The target was the C2 domain of soybean (Glycine max) protein SRC2: MTMEYRTLELNIISAKDIKNVNLFSKMDVYAAVSLSGDPLHPQGATTHVHKDAGSNPTWNYPVKFSVNESLAKENRLSLEIKLISDRTLGDTVIGTVHVPLRELLDNPGDDSSF

The starting binder was a 126-residue nanobody: EVQLLESGGGEVQPGGSLRLSCAASGFTISSYGMSWYRQAPGKQREWVSTIIRFNVLAYAESVKGRFTISRDNAKNTLYLQMSSLRAEDTAVYYCAAKRERPGVIEIYFGDDYDYWGQGTLVTVKP

Here is the predicted structure of the unmutated complex.
Amino acid sequence: MTMEYRTLELNIISAKDIKNVNLFSKMDVYAAVSLSGDPLHPQGATTHVHKDAGSNPTWNYPVKFSVNESLAKENRLSLEIKLISDRTLGDTVIGTVHVPLRELLDNPGDDSSF
Amino acid sequence: EVQLLESGGGEVQPGGSLRLSCAASGFTISSYGMSWYRQAPGKQREWVSTIIRFNVLAYAESVKGRFTISRDNAKNTLYLQMSSLRAEDTAVYYCAAKRERPGVIEIYFGDDYDYWGQGTLVTVKP
């Protein structure tokens, strides 16, 4: 029996027209991504902060994950991507993206990057 | 003729649940990023949730864990299951469609969508 892991590469490129949660300034924005569903191999990454990004941050941040193929095919793995406003008095989550890996890995010919 | 038609709104007690539907005609939703927006009286319209290809889902922080977006491509219909409703969820809810670009997984939060519905009112009693 062999456990099969694959490298998943994604680029966290940009977000468009996100809600501005700051009252008087442009937002400083970053993204935090984590792999959910593999407790033996916790994985995550955080982009740099895009200063003064406002509603249209851009990072072009490559990230790699080691993905257990069996867990992915069982629909047990997903990526969570949080969009976060970096604020002096405490960060504010703008929103969360949930990316299940089963369908993404089952259809690799259409999209190899985000 | 393209049309998005929301239904399922109504009055509900705090903590209650509703399911909104958005029936699409004139196009196939599977090729589109589908979103829910809402507008409370006197406020700007705000993004609620998006579903795109590969079942990629996105939620605004204010609704995460309480709302579930889904779609049935065979019925060409978008859904929003709302639970644990609060007074601040009172709004007119709109569905919107934006054609997906090939080669990119994109979540769009703005208001430049290709098609918009007319909205359905959700009222959560105080």

The site centred on the target strand from Val93 to Pro100, which paired with the backbone of binder Leu57, Tyr59 and Glu61. Binder Phe54, in CDR2, lay against the target helix at Glu103 and Leu104, while CDR3 reached the target loop from Lys16 to Ile18 and the terminal Phe114.

Residues are numbered sequentially along each chain, without an antibody numbering scheme. All structures and outcomes were computed rather than measured, with each effect drawn from a comparison of predicted interfaces. The baseline means the best design at the time.

## Design 1: Ile107

The variant changing CDR3 isoleucine 107 to valine was set against the starting baseline, and its predicted binding was about the same. Both side chains rested on target Val97, so the extra methyl group of isoleucine seemed to add little in this pose. Isoleucine was kept.

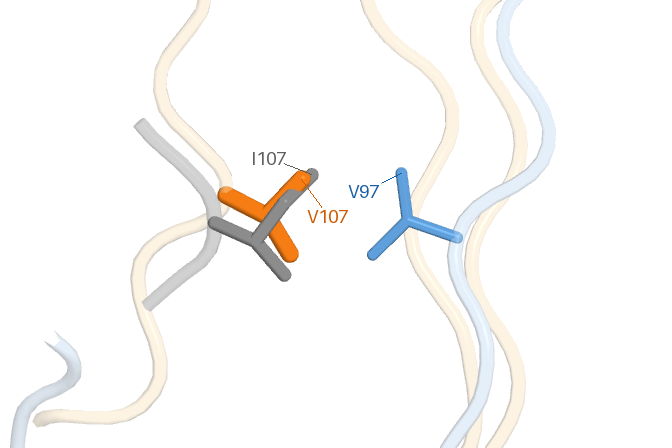
Isoleucine 107 to valine beside target Val97, with the old side chain in gray, the new one in orange and the target in blue. The close-ups each come from a single predicted structure, whose polar contacts are dashed; the text counts only contacts that most of the models share.

## Design 2: Phe54, Asn55 and Val56

Changing phenylalanine 54 to serine, asparagine 55 to aspartate and valine 56 to leucine, all in CDR2, gave a far looser predicted complex than the baseline. Binder Phe54 had covered target Glu103, Leu104 and Asn107, Val56 had met target Val99, and Asn55 had only grazed the surface. The variant could not be placed reliably. Losing the ring and adding an acid near target Glu103 were both plausible causes.

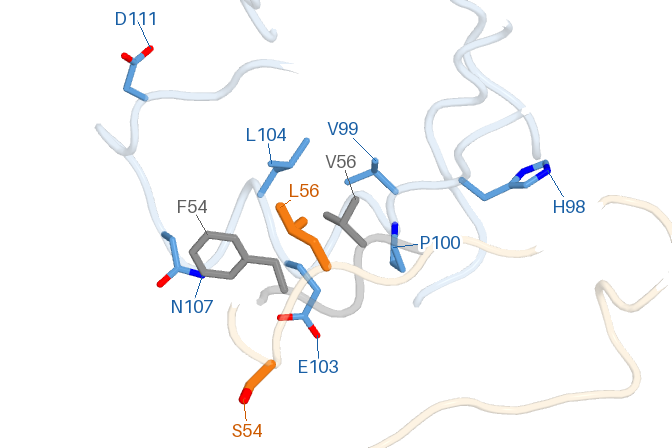
Valine 56 to leucine and phenylalanine 54 to serine, with target Val99, Glu103, Leu104 and Asn107.

## Design 3: Tyr108

Carrying tyrosine 108 to phenylalanine in CDR3, the modelled complex appeared more stable than the baseline. The tyrosine had leaned on target Asp17 and hydrogen-bonded to it. Without the hydroxyl, the ring settled on target Leu83 and Val97, while binder Phe109 gave up its contact with Leu83. Burying the ring among nonpolar side chains was probably worth more than the hydrogen bond. This design became the baseline.

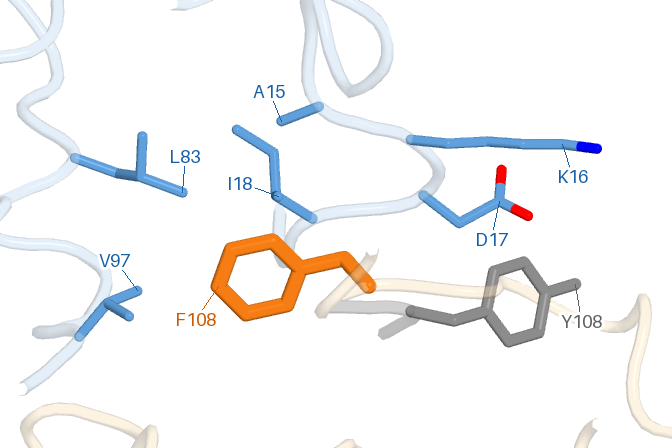
Tyrosine 108 to phenylalanine among target Asp17, Leu83 and Val97.

## Design 4: Gly103, Phe108 and Gly110

Together, glycine 103 to alanine, phenylalanine 108 to threonine and glycine 110 to serine pushed predicted binding sharply downward. No dependable pose emerged. Threonine was probably too small and polar to replace the ring on target Leu83 and Val97. The two CDR3 glycines had hardly met the target, but their flexibility may also have mattered.

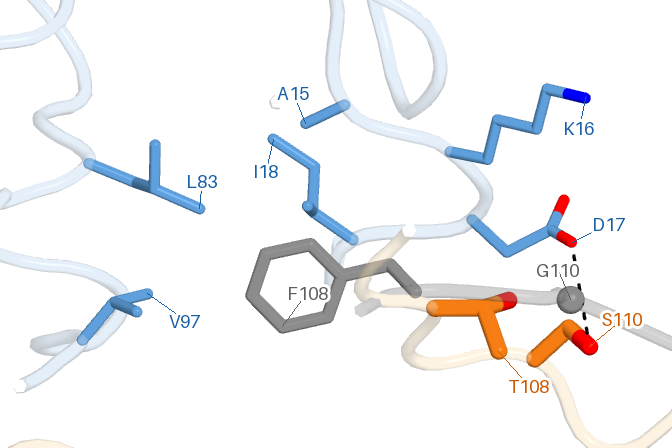
Phenylalanine 108 to threonine and glycine 110 to serine, with target Lys16, Asp17, Leu83 and Val97.

## Design 5: Phe54, Ala58 and Ile105

Following phenylalanine 54 to lysine, alanine 58 to valine and isoleucine 105 to leucine, the complex was predicted to be far less stable. Its arrangement was uncertain. Lysine put a charge where a ring had covered target Leu104, and valine added bulk where alanine had fitted against target Val97. Binder Ile105 had only brushed target Leu104, but none of the substitutions could be blamed individually.

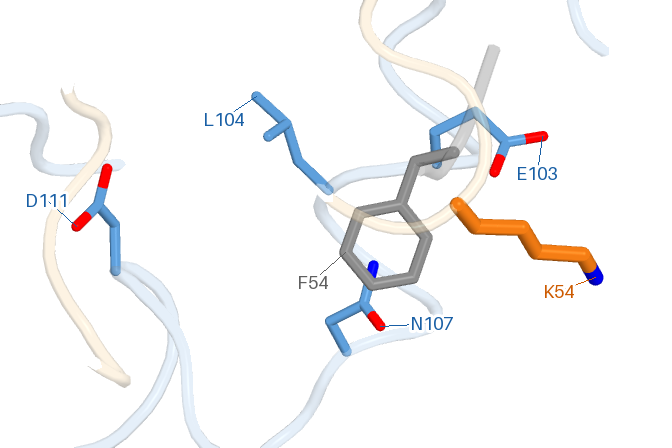
Phenylalanine 54 to lysine near target Glu103, Leu104, Asn107 and Asp111.

## Design 6: Leu57, Pro102 and Gly103

Predicted affinity after leucine 57 to glutamate, proline 102 to glutamate and glycine 103 to phenylalanine fell far below the baseline. Binder Leu57 had paired with the backbone of target His98, and the two CDR3 residues had skimmed target Phe114. The variant found no convincing pose. A disturbed strand pairing or a reshaped loop could have been responsible.

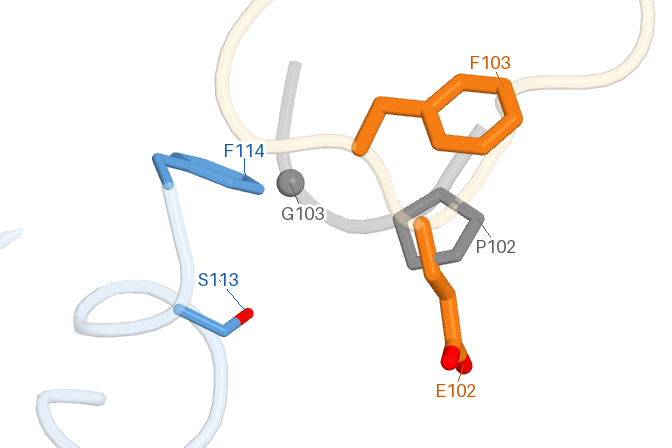
Glycine 103 to phenylalanine and proline 102 to glutamate, laid onto the baseline pose beside target Ser113 and Phe114.

## Design 7: Gly103

When glycine 103 to alanine alone was compared with the baseline, predicted binding was indistinguishable. The residue stayed at the rim, trading a faint contact with target Phe114 for equally faint ones with Asp110 and Asp111. This suggested that the loss in design 4 involved the other substitutions there. Glycine was retained.

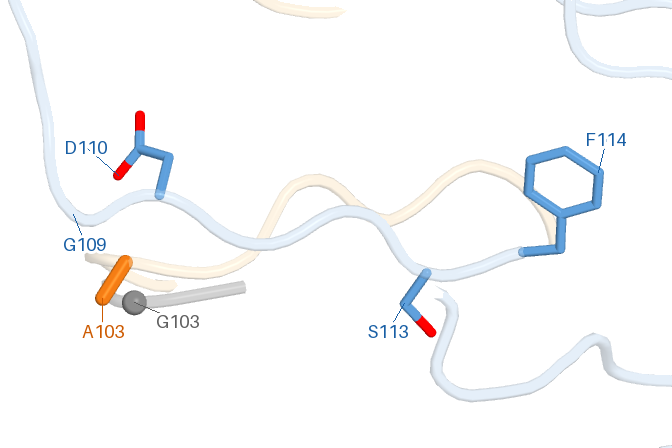
Glycine 103 to alanine near target Gly109, Asp110, Ser113 and Phe114.

## Design 8: Gly103

Changing glycine 103 to valine was predicted to make binding far looser than the baseline. The binder no longer had a well-defined placement, which glycine's marginal contact with target Phe114 did not explain. Since alanine had been tolerated, valine's branching next to the backbone may have restricted the shape of CDR3.

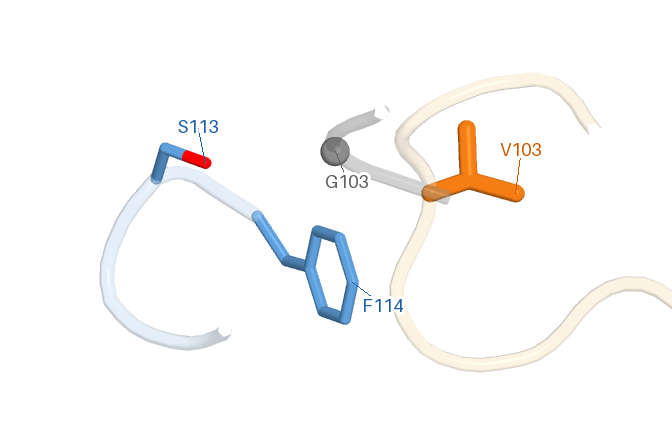
Glycine 103 to valine, laid onto the baseline pose beside target Ser113 and Phe114.

## Design 9: Phe54, Val56 and Pro102

With phenylalanine 54 to isoleucine, valine 56 to tyrosine and proline 102 to phenylalanine, the modelled complex appeared much less stable than the baseline. No trustworthy pose remained. Isoleucine lacked the flat face that had covered the target helix, tyrosine may have crowded target Val99, and replacing proline removed a constraint on CDR3. These effects could not be separated.

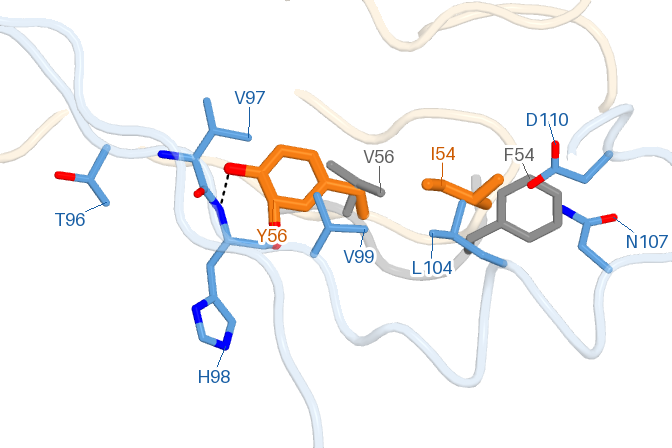
Valine 56 to tyrosine and phenylalanine 54 to isoleucine, with target Val97, Val99, Leu104 and Asn107.

## Design 10: Val56, Ala58 and Phe108

Valine 56 to isoleucine, alanine 58 to valine and phenylalanine 108 to asparagine drove predicted binding steeply down. The original residues had covered a nonpolar patch formed by target Val99, Val97 and Leu83, and the variant's position was unresolved. Extra bulk along the paired strand, a polar amide in place of the ring, or both may have spoiled the fit.

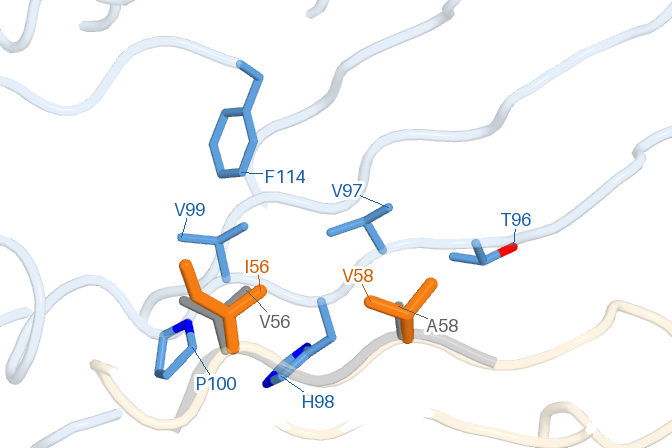
Valine 56 to isoleucine and alanine 58 to valine along target Thr96 to Pro100.

## Design 11: Phe54, Gly103 and Gly110

After phenylalanine 54 to leucine, glycine 103 to arginine and glycine 110 to asparagine, the computed complex was less stable. Binder Leu54 still met target Glu103 and Asn107 but no longer reached Leu104 or Asp111. Binder Asn110 settled against target Asp17, and binder Asn55 gained a hydrogen bond to target Glu103, apparently without making up the loss.

Binder Arg103 only grazed target Asp110 and Ser113. That a pose survived with so long a side chain argued against size alone as the problem with valine.

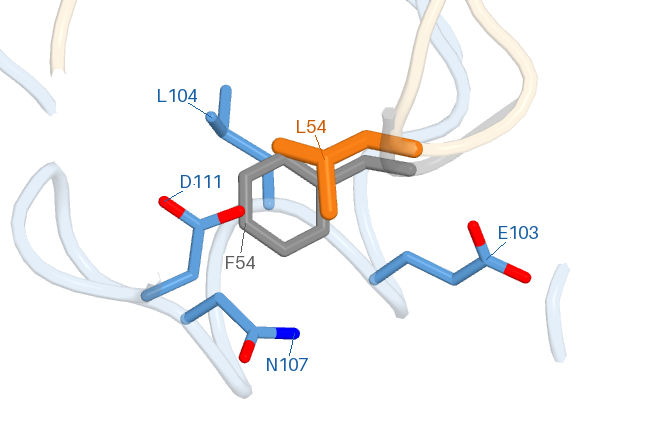
Phenylalanine 54 to leucine beside target Glu103, Leu104, Asn107 and Asp111.

## Design 12: Phe54, Ala58 and Gly110

Relative to the baseline, expected affinity following phenylalanine 54 to valine, alanine 58 to threonine and glycine 110 to isoleucine decreased greatly. The new contacts could not be assigned with confidence. Valine offered less surface to the target helix, threonine brought a hydroxyl toward target Val97, and isoleucine may have stiffened CDR3 near target Lys16 and Asp17. Any of these could have contributed.

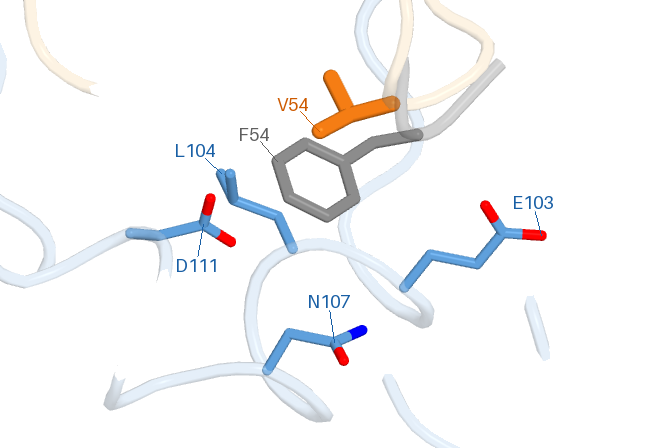
Phenylalanine 54 to valine, laid onto the baseline pose with target Glu103, Leu104, Asn107 and Asp111.

## Design 13: Ile52, Val104 and Ile105

The variant combining isoleucine 52 to alanine, valine 104 to isoleucine and isoleucine 105 to proline was weighed against the baseline, and its predicted binding was far superior. Previously, binder positions 52 and 104 had made no consistent contact, and 105 had only brushed target Leu104. Now the pose shifted. Ala52 in CDR2 met target Phe114, and Ile104 in CDR3 lay on target Glu9 and Leu10. Binder Pro105 nestled against target Leu10, Leu104 and Ser112 and formed a backbone hydrogen bond with Asn11.

The effects spread further. Target Asp17 gained a salt bridge with framework Arg45 and a backbone hydrogen bond with framework Trp47, and binder Phe54 reached target Phe114. Binder Lys64 lost its salt bridge with target Glu80, and binder Ile107 left target Val97.

The smaller alanine may have made room for target Phe114, while proline may have set CDR3 in a shape suited to backbone pairing. No substitution was tested alone, and all three passed into the new baseline.

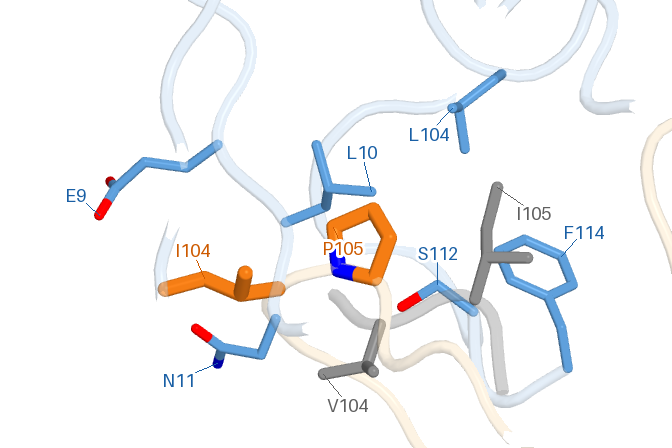
Isoleucine 105 to proline and valine 104 to isoleucine near target Glu9, Leu10, Asn11 and Leu104, with the old binder laid onto the new pose.

## Design 14: Gly103

Changing glycine 103 to glutamate gave much looser predicted binding than the new baseline. In the shifted pose, the glycine backbone had hydrogen-bonded to target Ser112. Glutamate lost that bond and made only glancing contact with target Asp110 and Ser112. Reduced backbone freedom or repulsion from the target's acidic tail could have explained the loss.

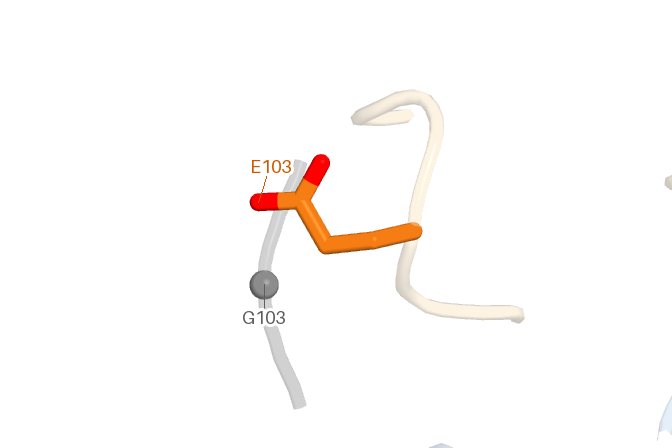
Glycine 103 to glutamate, with the old binder laid onto the new pose and no target residue close enough to draw.

## Design 15: Tyr59, Ile107 and Phe108

Bearing tyrosine 59 to serine, isoleucine 107 to glutamine and phenylalanine 108 to tyrosine, the predicted complex looked far less stable than the baseline. Binder Tyr59 had paired with the backbone of target Thr96. Binder Ile107 had sat among target Leu10, Ile81 and Phe114, and binder Phe108 against target Ile13 and Phe114. The variant had no reliable pose, possibly because polar groups were costly to bury on these nonpolar surfaces.

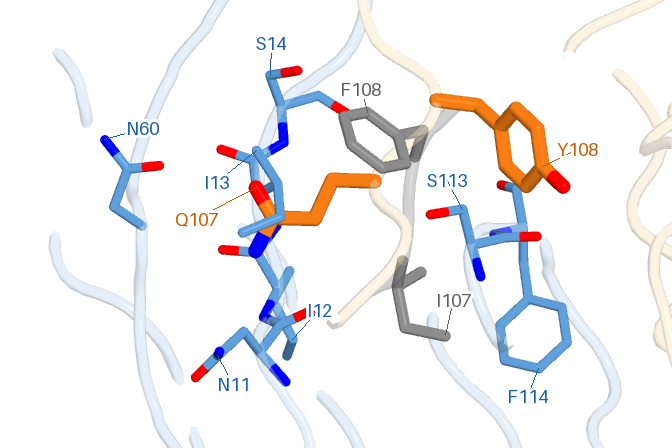
Isoleucine 107 to glutamine and phenylalanine 108 to tyrosine, laid onto the baseline pose with target Asn11, Ile13 and Phe114.

## Design 16: Val56, Ile104 and Phe108

Valine 56 to isoleucine, isoleucine 104 to threonine and phenylalanine 108 to asparagine sent computed binding far downward. Binder Ile56 kept target Val99 but lost Phe114, and binder Thr104 left target Glu9 and Leu10. Binder Asn108 held no lasting contact, giving up both the packing and the backbone bond with target Phe114.

Binder Pro105, Phe109 and Asp112 also lost their packing against target Leu104, Ile81 and Lys16, respectively. The grip of CDR3 seemed to have loosened along its length.

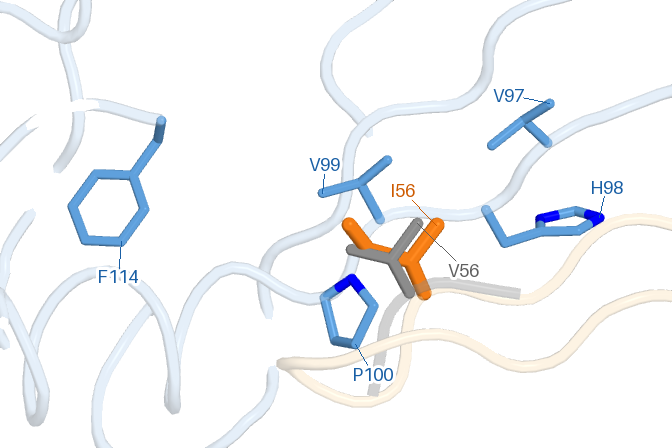
Valine 56 to isoleucine beside target Val97, Val99 and Phe114.

## Design 17: Arg101, Phe109 and Asp112

Following arginine 101 to glutamate, phenylalanine 109 to tryptophan and aspartate 112 to leucine, all in CDR3, the modelled complex was much less stable. Its geometry was left in doubt. Binder Phe109 had filled a pocket lined by target Ala15, Trp59, Ile81, Leu83 and Val97, where tryptophan may have been too large. Leucine could not keep the salt bridge to target Lys16, and glutamate reversed the charge of a residue that had paired with target Ser112, beside the acidic Asp110 and Asp111. Their individual costs remained unknown.

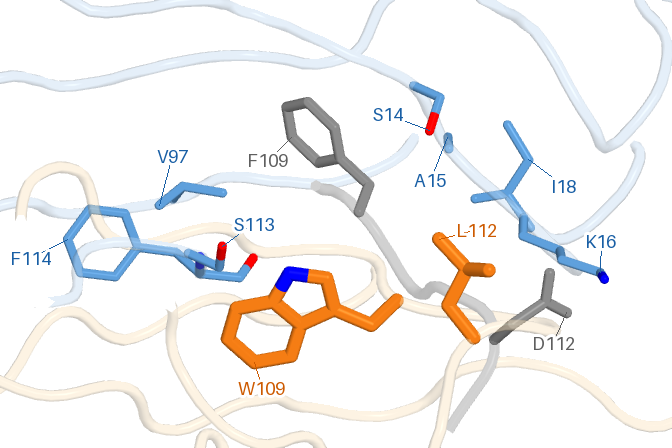
Phenylalanine 109 to tryptophan and aspartate 112 to leucine, laid onto the baseline pose with target Ala15, Lys16 and Val97.

## The final design and what the target favored

The best overall was design 13: EVQLLESGGGEVQPGGSLRLSCAASGFTISSYGMSWYRQAPGKQREWVSTIARFNVLAYAESVKGRFTISRDNAKNTLYLQMSSLRAEDTAVYYCAAKRERPGIPEIFFGDDYDYWGQGTLVTVKP

It carried isoleucine 52 to alanine, valine 104 to isoleucine, isoleucine 105 to proline and tyrosine 108 to phenylalanine. Its predicted binding was far better than that of the starting nanobody, and its interface was modelled with confidence.

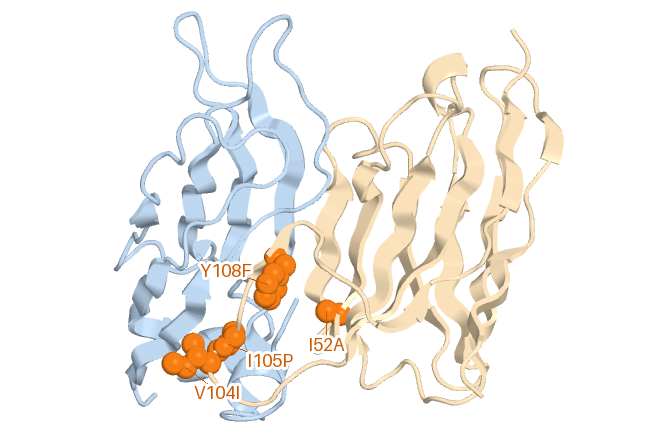
The whole final complex, with the target in pale blue, the binder in pale orange and the side chains that differ from the start as orange spheres.

The predictions favored backbone pairing around a nonpolar core. Binder Leu57, Tyr59 and Glu61 paired with the target strand from Ile94 to His98, while CDR3 paired with both Asn11 to Lys16 and the tail at Ser112 and Phe114. At the edges, binder Arg45, Arg53 and Asp112 formed salt bridges with target Asp17, Asp110 and Lys16, respectively.

Within the binder, the favored core had phenylalanines at 54, 108 and 109, compact nonpolar residues at 56 and 58, and an aliphatic residue at 107. Ala52, Ile104 and Pro105 were favored as a set, in a pose that enclosed target Phe114. Glycine was the safest choice at binder position 103, where alanine was tolerated in the earlier pose but valine and glutamate each brought a large predicted loss.

Designs that replaced binder Phe54, enlarged positions 56, 58 or 109, or put polar side chains at 104, 107 or 108 were all disfavored. Those warnings came mostly from combined substitutions, so they were less certain than the single-substitution evidence for phenylalanine over tyrosine at 108 and against valine or glutamate at 103.